Student: How does an antibody grip a patch of acidic and small polar side chains, groups that water already satisfies well? The target is a sugar O-acetyltransferase from Staphylococcus, possibly just one domain of it.

Target sequence: HQWYDANFDKDLEDERVRANDLCFDFNQTRPSDDTKRQAILTELFGYTLENVAINSPFDTDYGWNVNLGKNVFVNSNCYFMDGGGITIGNDVFIGPSCGFYTAHHPLTSKERNAGLELAQPITIGNNIWFGGNVVVTPGVTIGDGSV

Starting antibody Fv, numbered sequentially along each chain: VH: DVQLQESGPSLVKPSQTLSLTCSVTGDRRMRRGRSWIRKFPGNRLEYMGYVRPNGRTYYNPSLKSRISITRDTSKNQYYLDLNSVTTEDTATYYCANALLYYWGQGTLVTVSA VL: DIVLTQSPATLSVTPGNSVSLSCRASQSISVFLHWYQQKSHESPRLLIKYLAERVSGIPSRFSGSGSGTDFTLSINSVETEDFGMYFCQQGATDPYTFGGGTKLEIK

In silico complex, binder last:
Amino acid sequence: HQWYDANFDKDLEDERVRANDLCFDFNQTRPSDDTKRQAILTELFGYTLENVAINSPFDTDYGWNVNLGKNVFVNSNCYFMDGGGITIGNDVFIGPSCGFYTAHHPLTSKERNAGLELAQPITIGNNIWFGGNVVVTPGVTIGDGSV
Amino acid sequence: DVQLQESGPSLVKPSQTLSLTCSVTGDRRMRRGRSWIRKFPGNRLEYMGYVRPNGRTYYNPSLKSRISITRDTSKNQYYLDLNSVTTEDTATYYCANALLYYWGQGTLVTVSA
Amino acid sequence: DIVLTQSPATLSVTPGNSVSLSCRASQSISVFLHWYQQKSHESPRLLIKYLAERVSGIPSRFSGSGSGTDFTLSINSVETEDFGMYFCQQGATDPYTFGGGTKLEIK
Repeated sequence: HQWYDANFDKDLEDERVRANDLCFDFNQTRPSDDTKRQAILTELFGYTLENVAINSPFDTDYGWNVNLGKNVFVNSNCYFMDGGGITIGNDVFIGPSCGFYTAHHPLTSKERNAGLELAQPITIGNNIWFGGNVVVTPGVTIGDGSV
Repeated sequence: DVQLQESGPSLVKPSQTLSLTCSVTGDRRMRRGRSWIRKFPGNRLEYMGYVRPNGRTYYNPSLKSRISITRDTSKNQYYLDLNSVTTEDTATYYCANALLYYWGQGTLVTVSA
Repeated sequence: DIVLTQSPATLSVTPGNSVSLSCRASQSISVFLHWYQQKSHESPRLLIKYLAERVSGIPSRFSGSGSGTDFTLSINSVETEDFGMYFCQQGATDPYTFGGGTKLEIK
């Protein structure tokens, strides 16, 4: 059974709008206003951040399905497609223009209706440094200490 | 509209495990992070911990290793287990969303012989 | 743990008058201070988030102010439905902590 509940689909749309609005506000907030930027990120991700810095522009689909560890840096122009869940460990640096994609292109109308069923989680370990323009595809696991 | 409701026993004996369930109505499976808070007699509030959508947890160090917070996303239910309870664990227990914006009705749990 | 100290423990006020409730943090919590109201036999209700952001549906007579370690919840022209307990909560550092509360009662 792959039919979506109509209320479930509306809830997902509302959550995407919430995340889009928060990302818009974040990207319009001056980098020097660190207090406001951290409050927006806390609202977006839904938990206390421990030494997390993100450069604008930044976008994510939901926010609440992004799980960050301690001491995480995300450089500008990164996108987190977190529908399938993105977990990032401690001491991780992400260079500019990186994309983390938890979903593949739907192949059939049934698969499009299944939405998040086609999403696969991304798991990033600890002590990792990503360069610029990295694309991480659905279901990828990257172990500790990778560069 | 979404509502949170705690359920479980109202009386637990010392040394037993206190087990509570938080049920979310309105079929909002995508609302995943949930926190547990308790209010002691005398109006003191204590944040107990949370579970994130991916199952990652945070537990207040004051509860040490006595606490476990888990979830069943298919049932939209969240669970609190508190081991080795004493009379000092008598409190009203609440579930809430992760940032504590929306709270359930609360359930009073008394720990006594 | 960050300790939040609320004062006074009890405030008696005649409806129509204005009051200020104090919350002091043991260390800076930036703007991560939230205010809740709890009436008898009810769950806590969020009033103000992030220092001064009134939650949708909360009357404009409620306002928050302060900085860093010293925070104030102001209620302009108290109404009878405002009587009850008020708690501050910090969300800057895990574990989240709450103040001991201020009881607002009719005089």

Tutor: It has to replace that water with well-placed polar partners and cover whatever nonpolar surface is available. Every structure and change in binding here is a prediction, not a measurement. Each round is compared with the template, the best design so far.

Student: What is your verdict on heavy-chain M30V with light-chain Y96L: help, hindrance or neither?

Tutor: A large predicted hindrance. In the template, M30 in CDR-H1 has no steady contact, while Y96 in CDR-L3 hydrogen-bonds to target T48. Leucine cannot make that bond, which may be the trouble, but the variant has no reliable pose and the substitutions can't be separated.

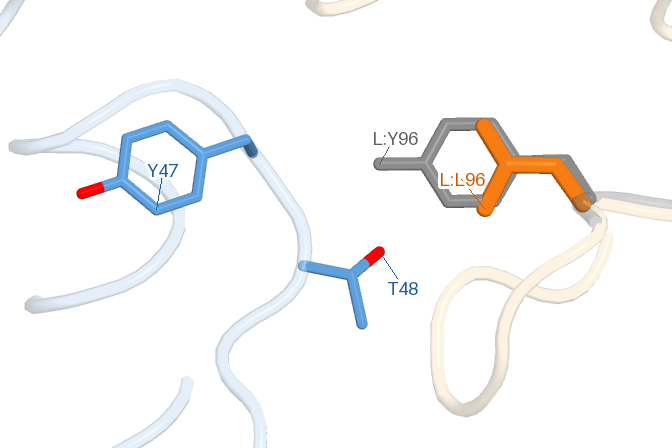
Light-chain Y96L overlaid on the template's pose near target Y47 and T48, with the old side chain gray, the new orange and the target's residues blue. Throughout, dashed lines are the polar contacts of just the one model drawn; some don't hold up in repeat predictions, and the text doesn't count them.

Student: What is the impact of heavy-chain R52K?

Tutor: Predicted binding strength falls sharply. R52 in CDR-H2 lies against target Y47. Lysine keeps the charge but lacks the flat guanidinium group. With no dependable pose for the variant, the cause is uncertain.

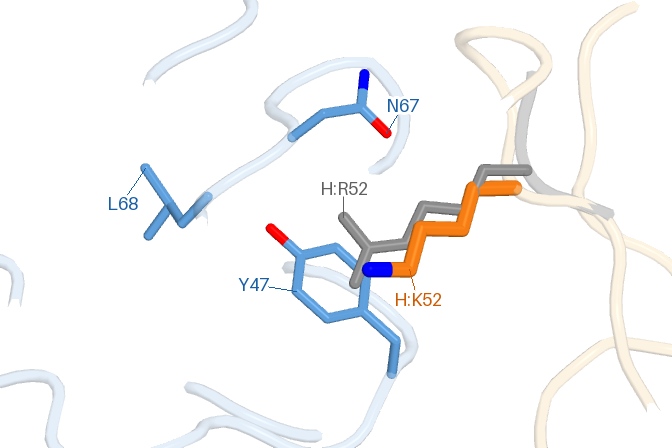
Heavy-chain R52K overlaid on the template's pose near target Y47, N67 and L68.

Student: Do light-chain V31I and D94L hurt binding?

Tutor: No, they are predicted to help, and this becomes the template. Position 31 in CDR-L1 still rests on target T35, now with a larger side chain. Position 94 in CDR-L3 gives up its hydrogen bond to target T48, but the light-chain G91 backbone gains one. Heavy-chain R29 also forms a salt bridge with target E15, and heavy-chain L99 reaches target Y47. Shedding an aspartate beside an acidic surface may help, though neither substitution is tested alone.

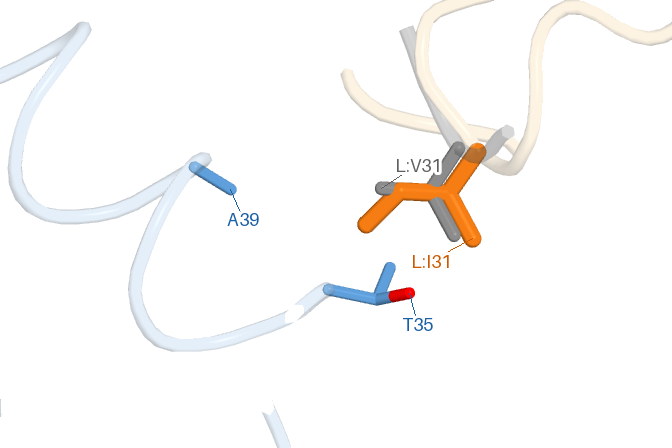
Light-chain V31I with target T35 and A39.

Student: Should I worry about heavy-chain R31K?

Tutor: No, it seems to leave predicted binding alone, so the template stays. R31 in CDR-H1 leans on target W64, whereas lysine finds no steady partner. That contact appears dispensable.

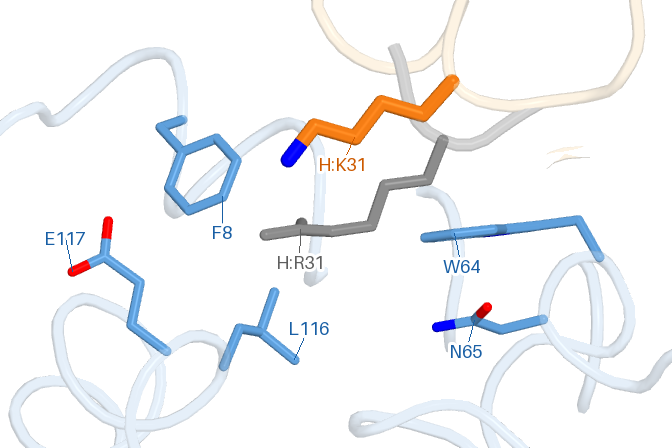
Heavy-chain R31K with target F8, W64, N65, L116 and E117.

Student: And heavy-chain R52K on this template: help or hindrance?

Tutor: Neither, really, in the prediction. Here arginine contacts target Y47 and N67 and hydrogen-bonds to N67 and the L68 backbone. Lysine retains the packing and loses the bonds. Since the same substitution was so costly earlier, I infer that its effect depends on the rest of the interface. R52 stays.

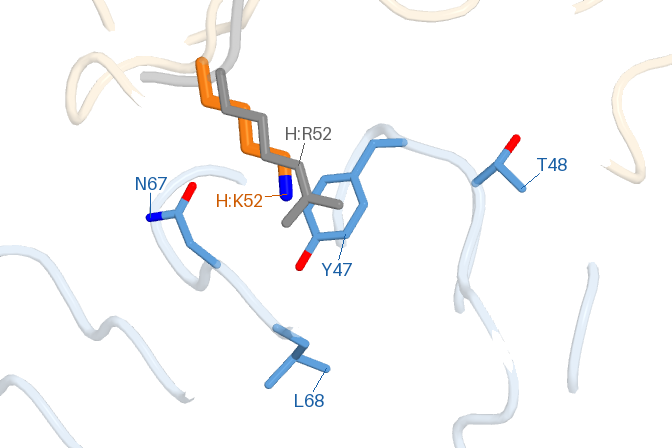
Heavy-chain R52K with target Y47, T48, N67 and L68.

Student: How do heavy-chain R32H and N54D affect binding?

Tutor: Predicted strength is essentially unaffected, and neither is kept. R32 in CDR-H1 forms a salt bridge with target E15 but sits near the like charge of target R18. Histidine avoids that repulsion, hydrogen-bonds to E15 and still covers target W64. In CDR-H2, D54 keeps the bond to target T87 but loses the one to N67. Heavy-chain R29 also loses its salt bridge. Gains and losses may cancel.

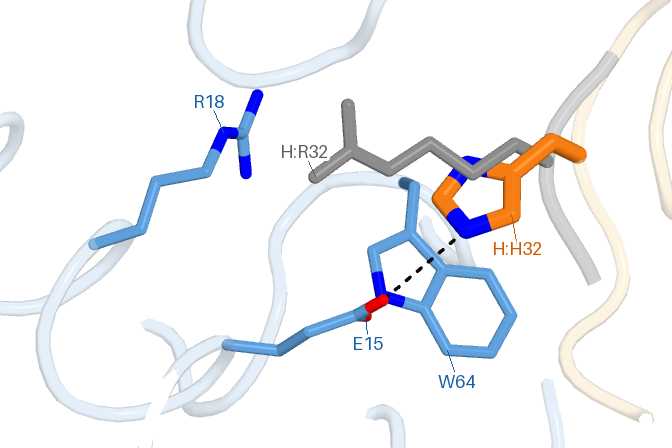
Heavy-chain R32H with target E15, R18 and W64.

Student: Would binding suffer with heavy-chain P53T and light-chain A92N?

Tutor: No, it is predicted to improve, and both enter the template. Proline in CDR-H2 only grazes target W64. Threonine settles against it and hydrogen-bonds to its backbone and to target N65 and N67. Position 92 in CDR-L3 merely brushes target T48 either way, while light-chain F32 gains contact with target T42. The contacts point toward T53, without isolating it.

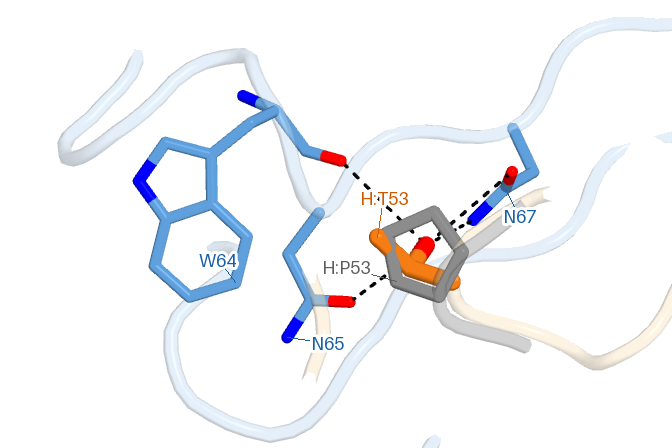
Heavy-chain P53T with target W64, N65 and N67.

Student: Might light-chain I31A and Y96A wreck binding?

Tutor: Yes, it is predicted to worsen greatly. I31 rests on target T35, and Y96 both packs against and hydrogen-bonds to target T48. Alanines are probably too short for either job, though no trustworthy pose emerges to show it.

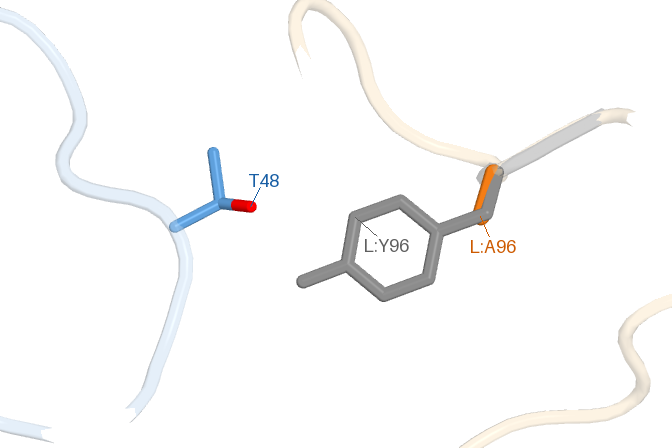
Light-chain Y96A overlaid on the template's pose near target T48.

Student: What is your verdict on light-chain G91F?

Tutor: A predicted help, and it joins the template. Glycine in CDR-L3 offers only a backbone hydrogen bond to target T48. Phenylalanine preserves that and lays its ring against target T42, while light-chain Y50 gains a bond to the backbone of target E43. This substitution stands alone, so it earns the credit, probably by filling empty space beside the helix.

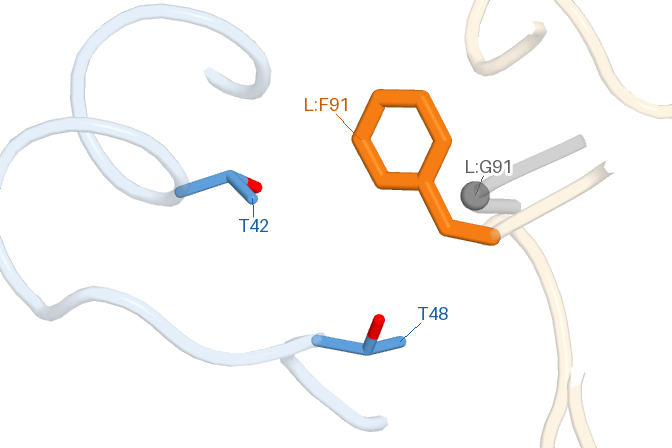
Light-chain G91F with target T42 and T48.

Student: What does heavy-chain T53I do?

Tutor: Computed binding strength is about unchanged, so threonine stays. Isoleucine has a similar branched shape but no hydroxyl. It packs against target W64 and gives up the bonds to the W64 backbone, N65 and N67. Those bonds seem optional, perhaps because nonpolar contact compensates.

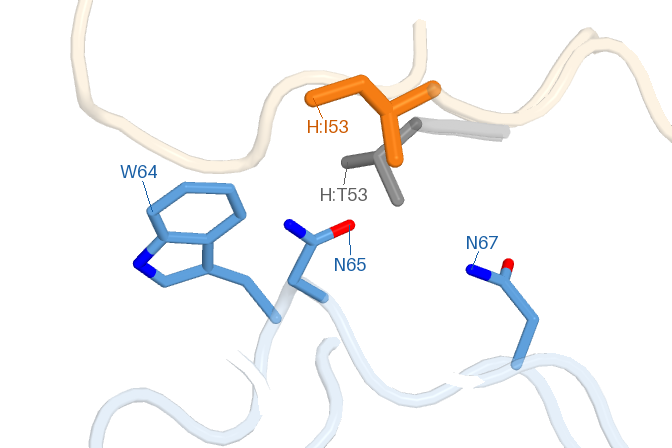
Heavy-chain T53I with target W64, N65 and N67.

Student: Do heavy-chain Y101N and light-chain Y50H hurt?

Tutor: Yes, predicted binding suffers. Y101 in CDR-H3 and Y50 in CDR-L2 both press against target E43 and hydrogen-bond to it. N101 has no steady contact, and H50 retains only target A39. Heavy-chain M30 gains contact with target E15, and light-chain Y96 a bond to the target T48 backbone, but these apparently cannot make up for uncovering the glutamate.

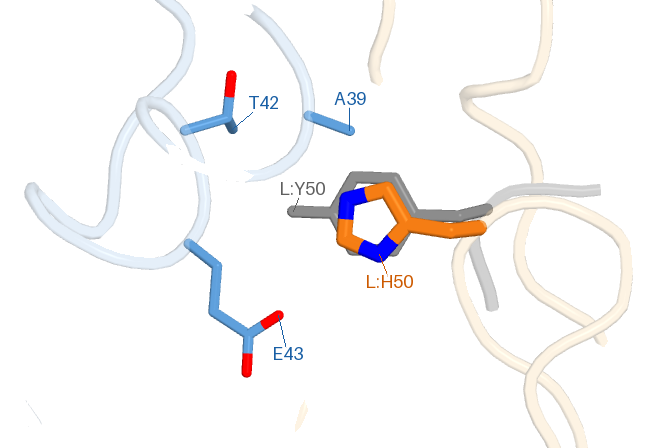
Light-chain Y50H with target A39, T42 and E43.

Student: Should I be concerned about light-chain K49F with Y50V?

Tutor: Yes, binding is predicted to weaken severely. Framework residue K49 forms a salt bridge with target E43, alongside the hydrogen bonds from Y50. Nonpolar replacements would leave that carboxylate short of partners. This is inference, since the variant cannot be placed with confidence.

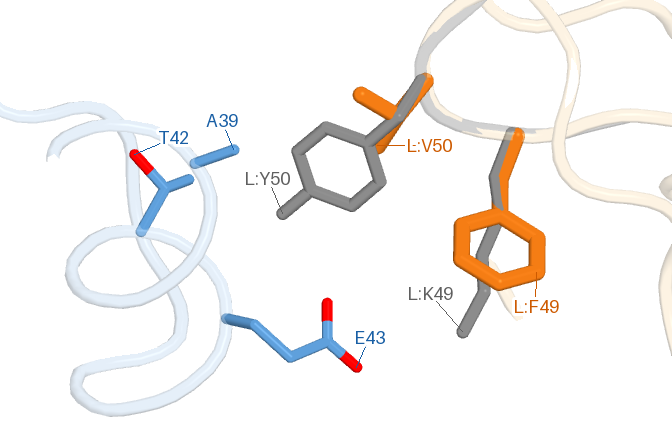
Light-chain Y50V and K49F overlaid on the template's pose near target A39, T42 and E43.

Student: Is heavy-chain T53N a help or a hindrance?

Tutor: Neither, by prediction, and the template stands. Asparagine reproduces threonine's hydrogen bonds to target N65, N67 and the W64 backbone. As isoleucine is tolerated too, this position seems to accept modest side chains of either polarity.

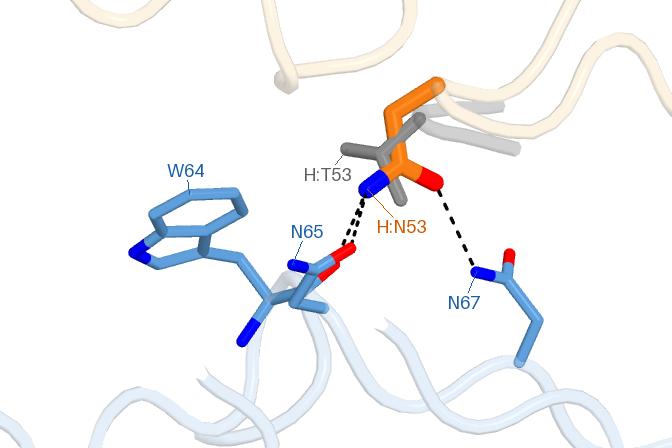
Heavy-chain T53N with target W64, N65 and N67.

Student: What is the effect of light-chain Y50H with Y96N?

Tutor: Modelled binding strength drops steeply. H50 again loses target E43 and keeps A39, while N96 scarcely reaches target T48. Light-chain F91 loses its bond to T48, light-chain F32 leaves target Q38, and heavy-chain T53 loses its bond to target N65. New packing of heavy-chain R29 on target F8 and light-chain L94 on T48 doesn't rescue it. This is worse than the other Y50H pairing, which suggests Y96 matters.

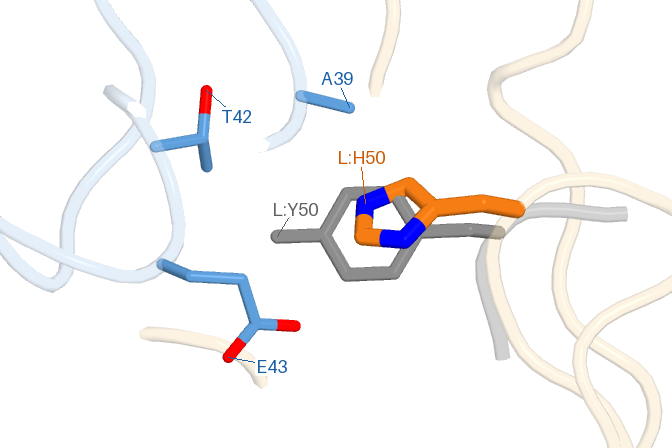
Light-chain Y50H with target A39, T42 and E43.

Student: Do heavy-chain R28N and L99W damage binding?

Tutor: Yes, heavily, according to the prediction. Position 28 in CDR-H1 is marginal, brushing target D11 before and L12, E15 and L116 after. L99 in CDR-H3 fits against target T42, G46 and Y47, and tryptophan loses Y47. Heavy-chain R56 also loses its bond to the target L68 backbone, and light-chain F32 its contact with target Q38. The bulky ring may wedge the surfaces apart, though losing a positive charge could contribute.

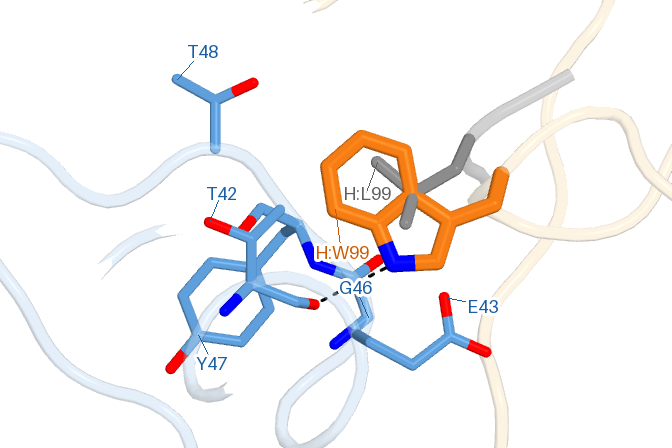
Heavy-chain L99W with target T42, E43, G46, Y47 and T48.

Student: Is heavy-chain T53I with light-chain F32H a worry?

Tutor: Yes, binding is predicted to worsen. I53 trades threonine's hydrogen bonds for packing on target N65. F32 in CDR-L1 covers target Q38 and A39, whereas the smaller, more polar histidine makes no steady contact. Light-chain Y50 also loses its bond to the target E43 backbone. T53I alone is neutral on this template, so F32H is the likelier cause.

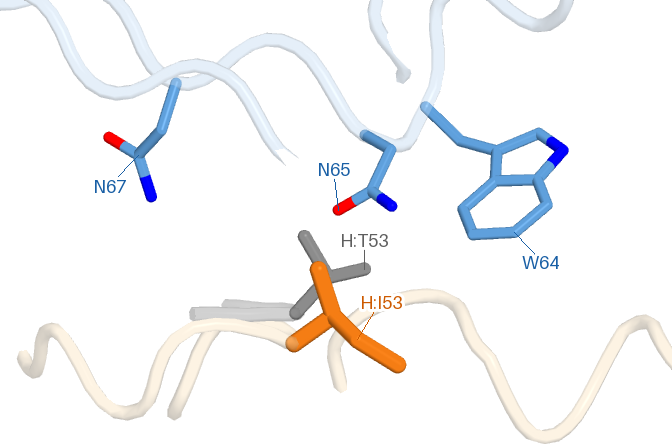
Heavy-chain T53I with target W64, N65 and N67.

Student: Which design comes out best overall?

Tutor: The one carrying heavy-chain P53T and light-chain V31I, G91F, A92N and D94L. It is predicted to bind far better than the start, with a confidently modelled interface.

Its sequence is: VH: DVQLQESGPSLVKPSQTLSLTCSVTGDRRMRRGRSWIRKFPGNRLEYMGYVRTNGRTYYNPSLKSRISITRDTSKNQYYLDLNSVTTEDTATYYCANALLYYWGQGTLVTVSA VL: DIVLTQSPATLSVTPGNSVSLSCRASQSISIFLHWYQQKSHESPRLLIKYLAERVSGIPSRFSGSGSGTDFTLSINSVETEDFGMYFCQQFNTLPYTFGGGTKLEIK

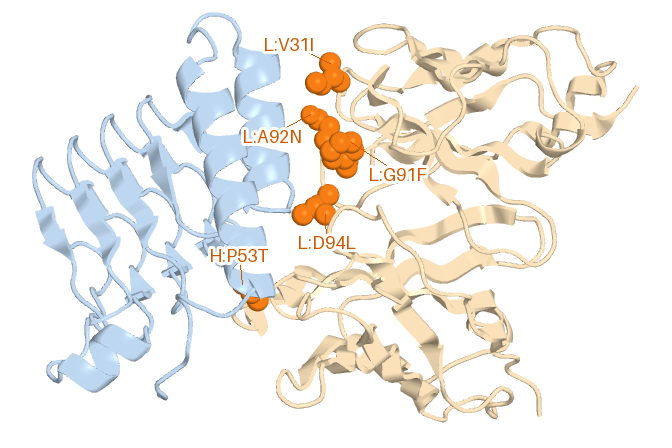
The whole final complex, with the target pale blue, the binder pale orange and the side chains that differ from the start as orange spheres.

Student: So what does this target want from a binder?

Tutor: The predictions favor surrounding target E43 with a positive charge and aromatic hydrogen-bond donors, here light-chain K49 and Y50 and heavy-chain Y101. Along the same helix they favor nonpolar cover: light-chain I31 on target T35, F32 on Q38 and A39, and F91 on T42, with heavy-chain L99 fitting against G46 and Y47. Target T48 suits the tyrosine at light-chain 96 and a backbone bond from 91.

Around target W64 to N67 there is more freedom. Heavy-chain 53 accepts threonine, asparagine or isoleucine, while arginine is the safer choice at heavy-chain 52. Avoid stripping E43 of partners, shrinking light-chain F32 or Y96, or crowding heavy-chain 99, bearing in mind that those warnings come from paired substitutions.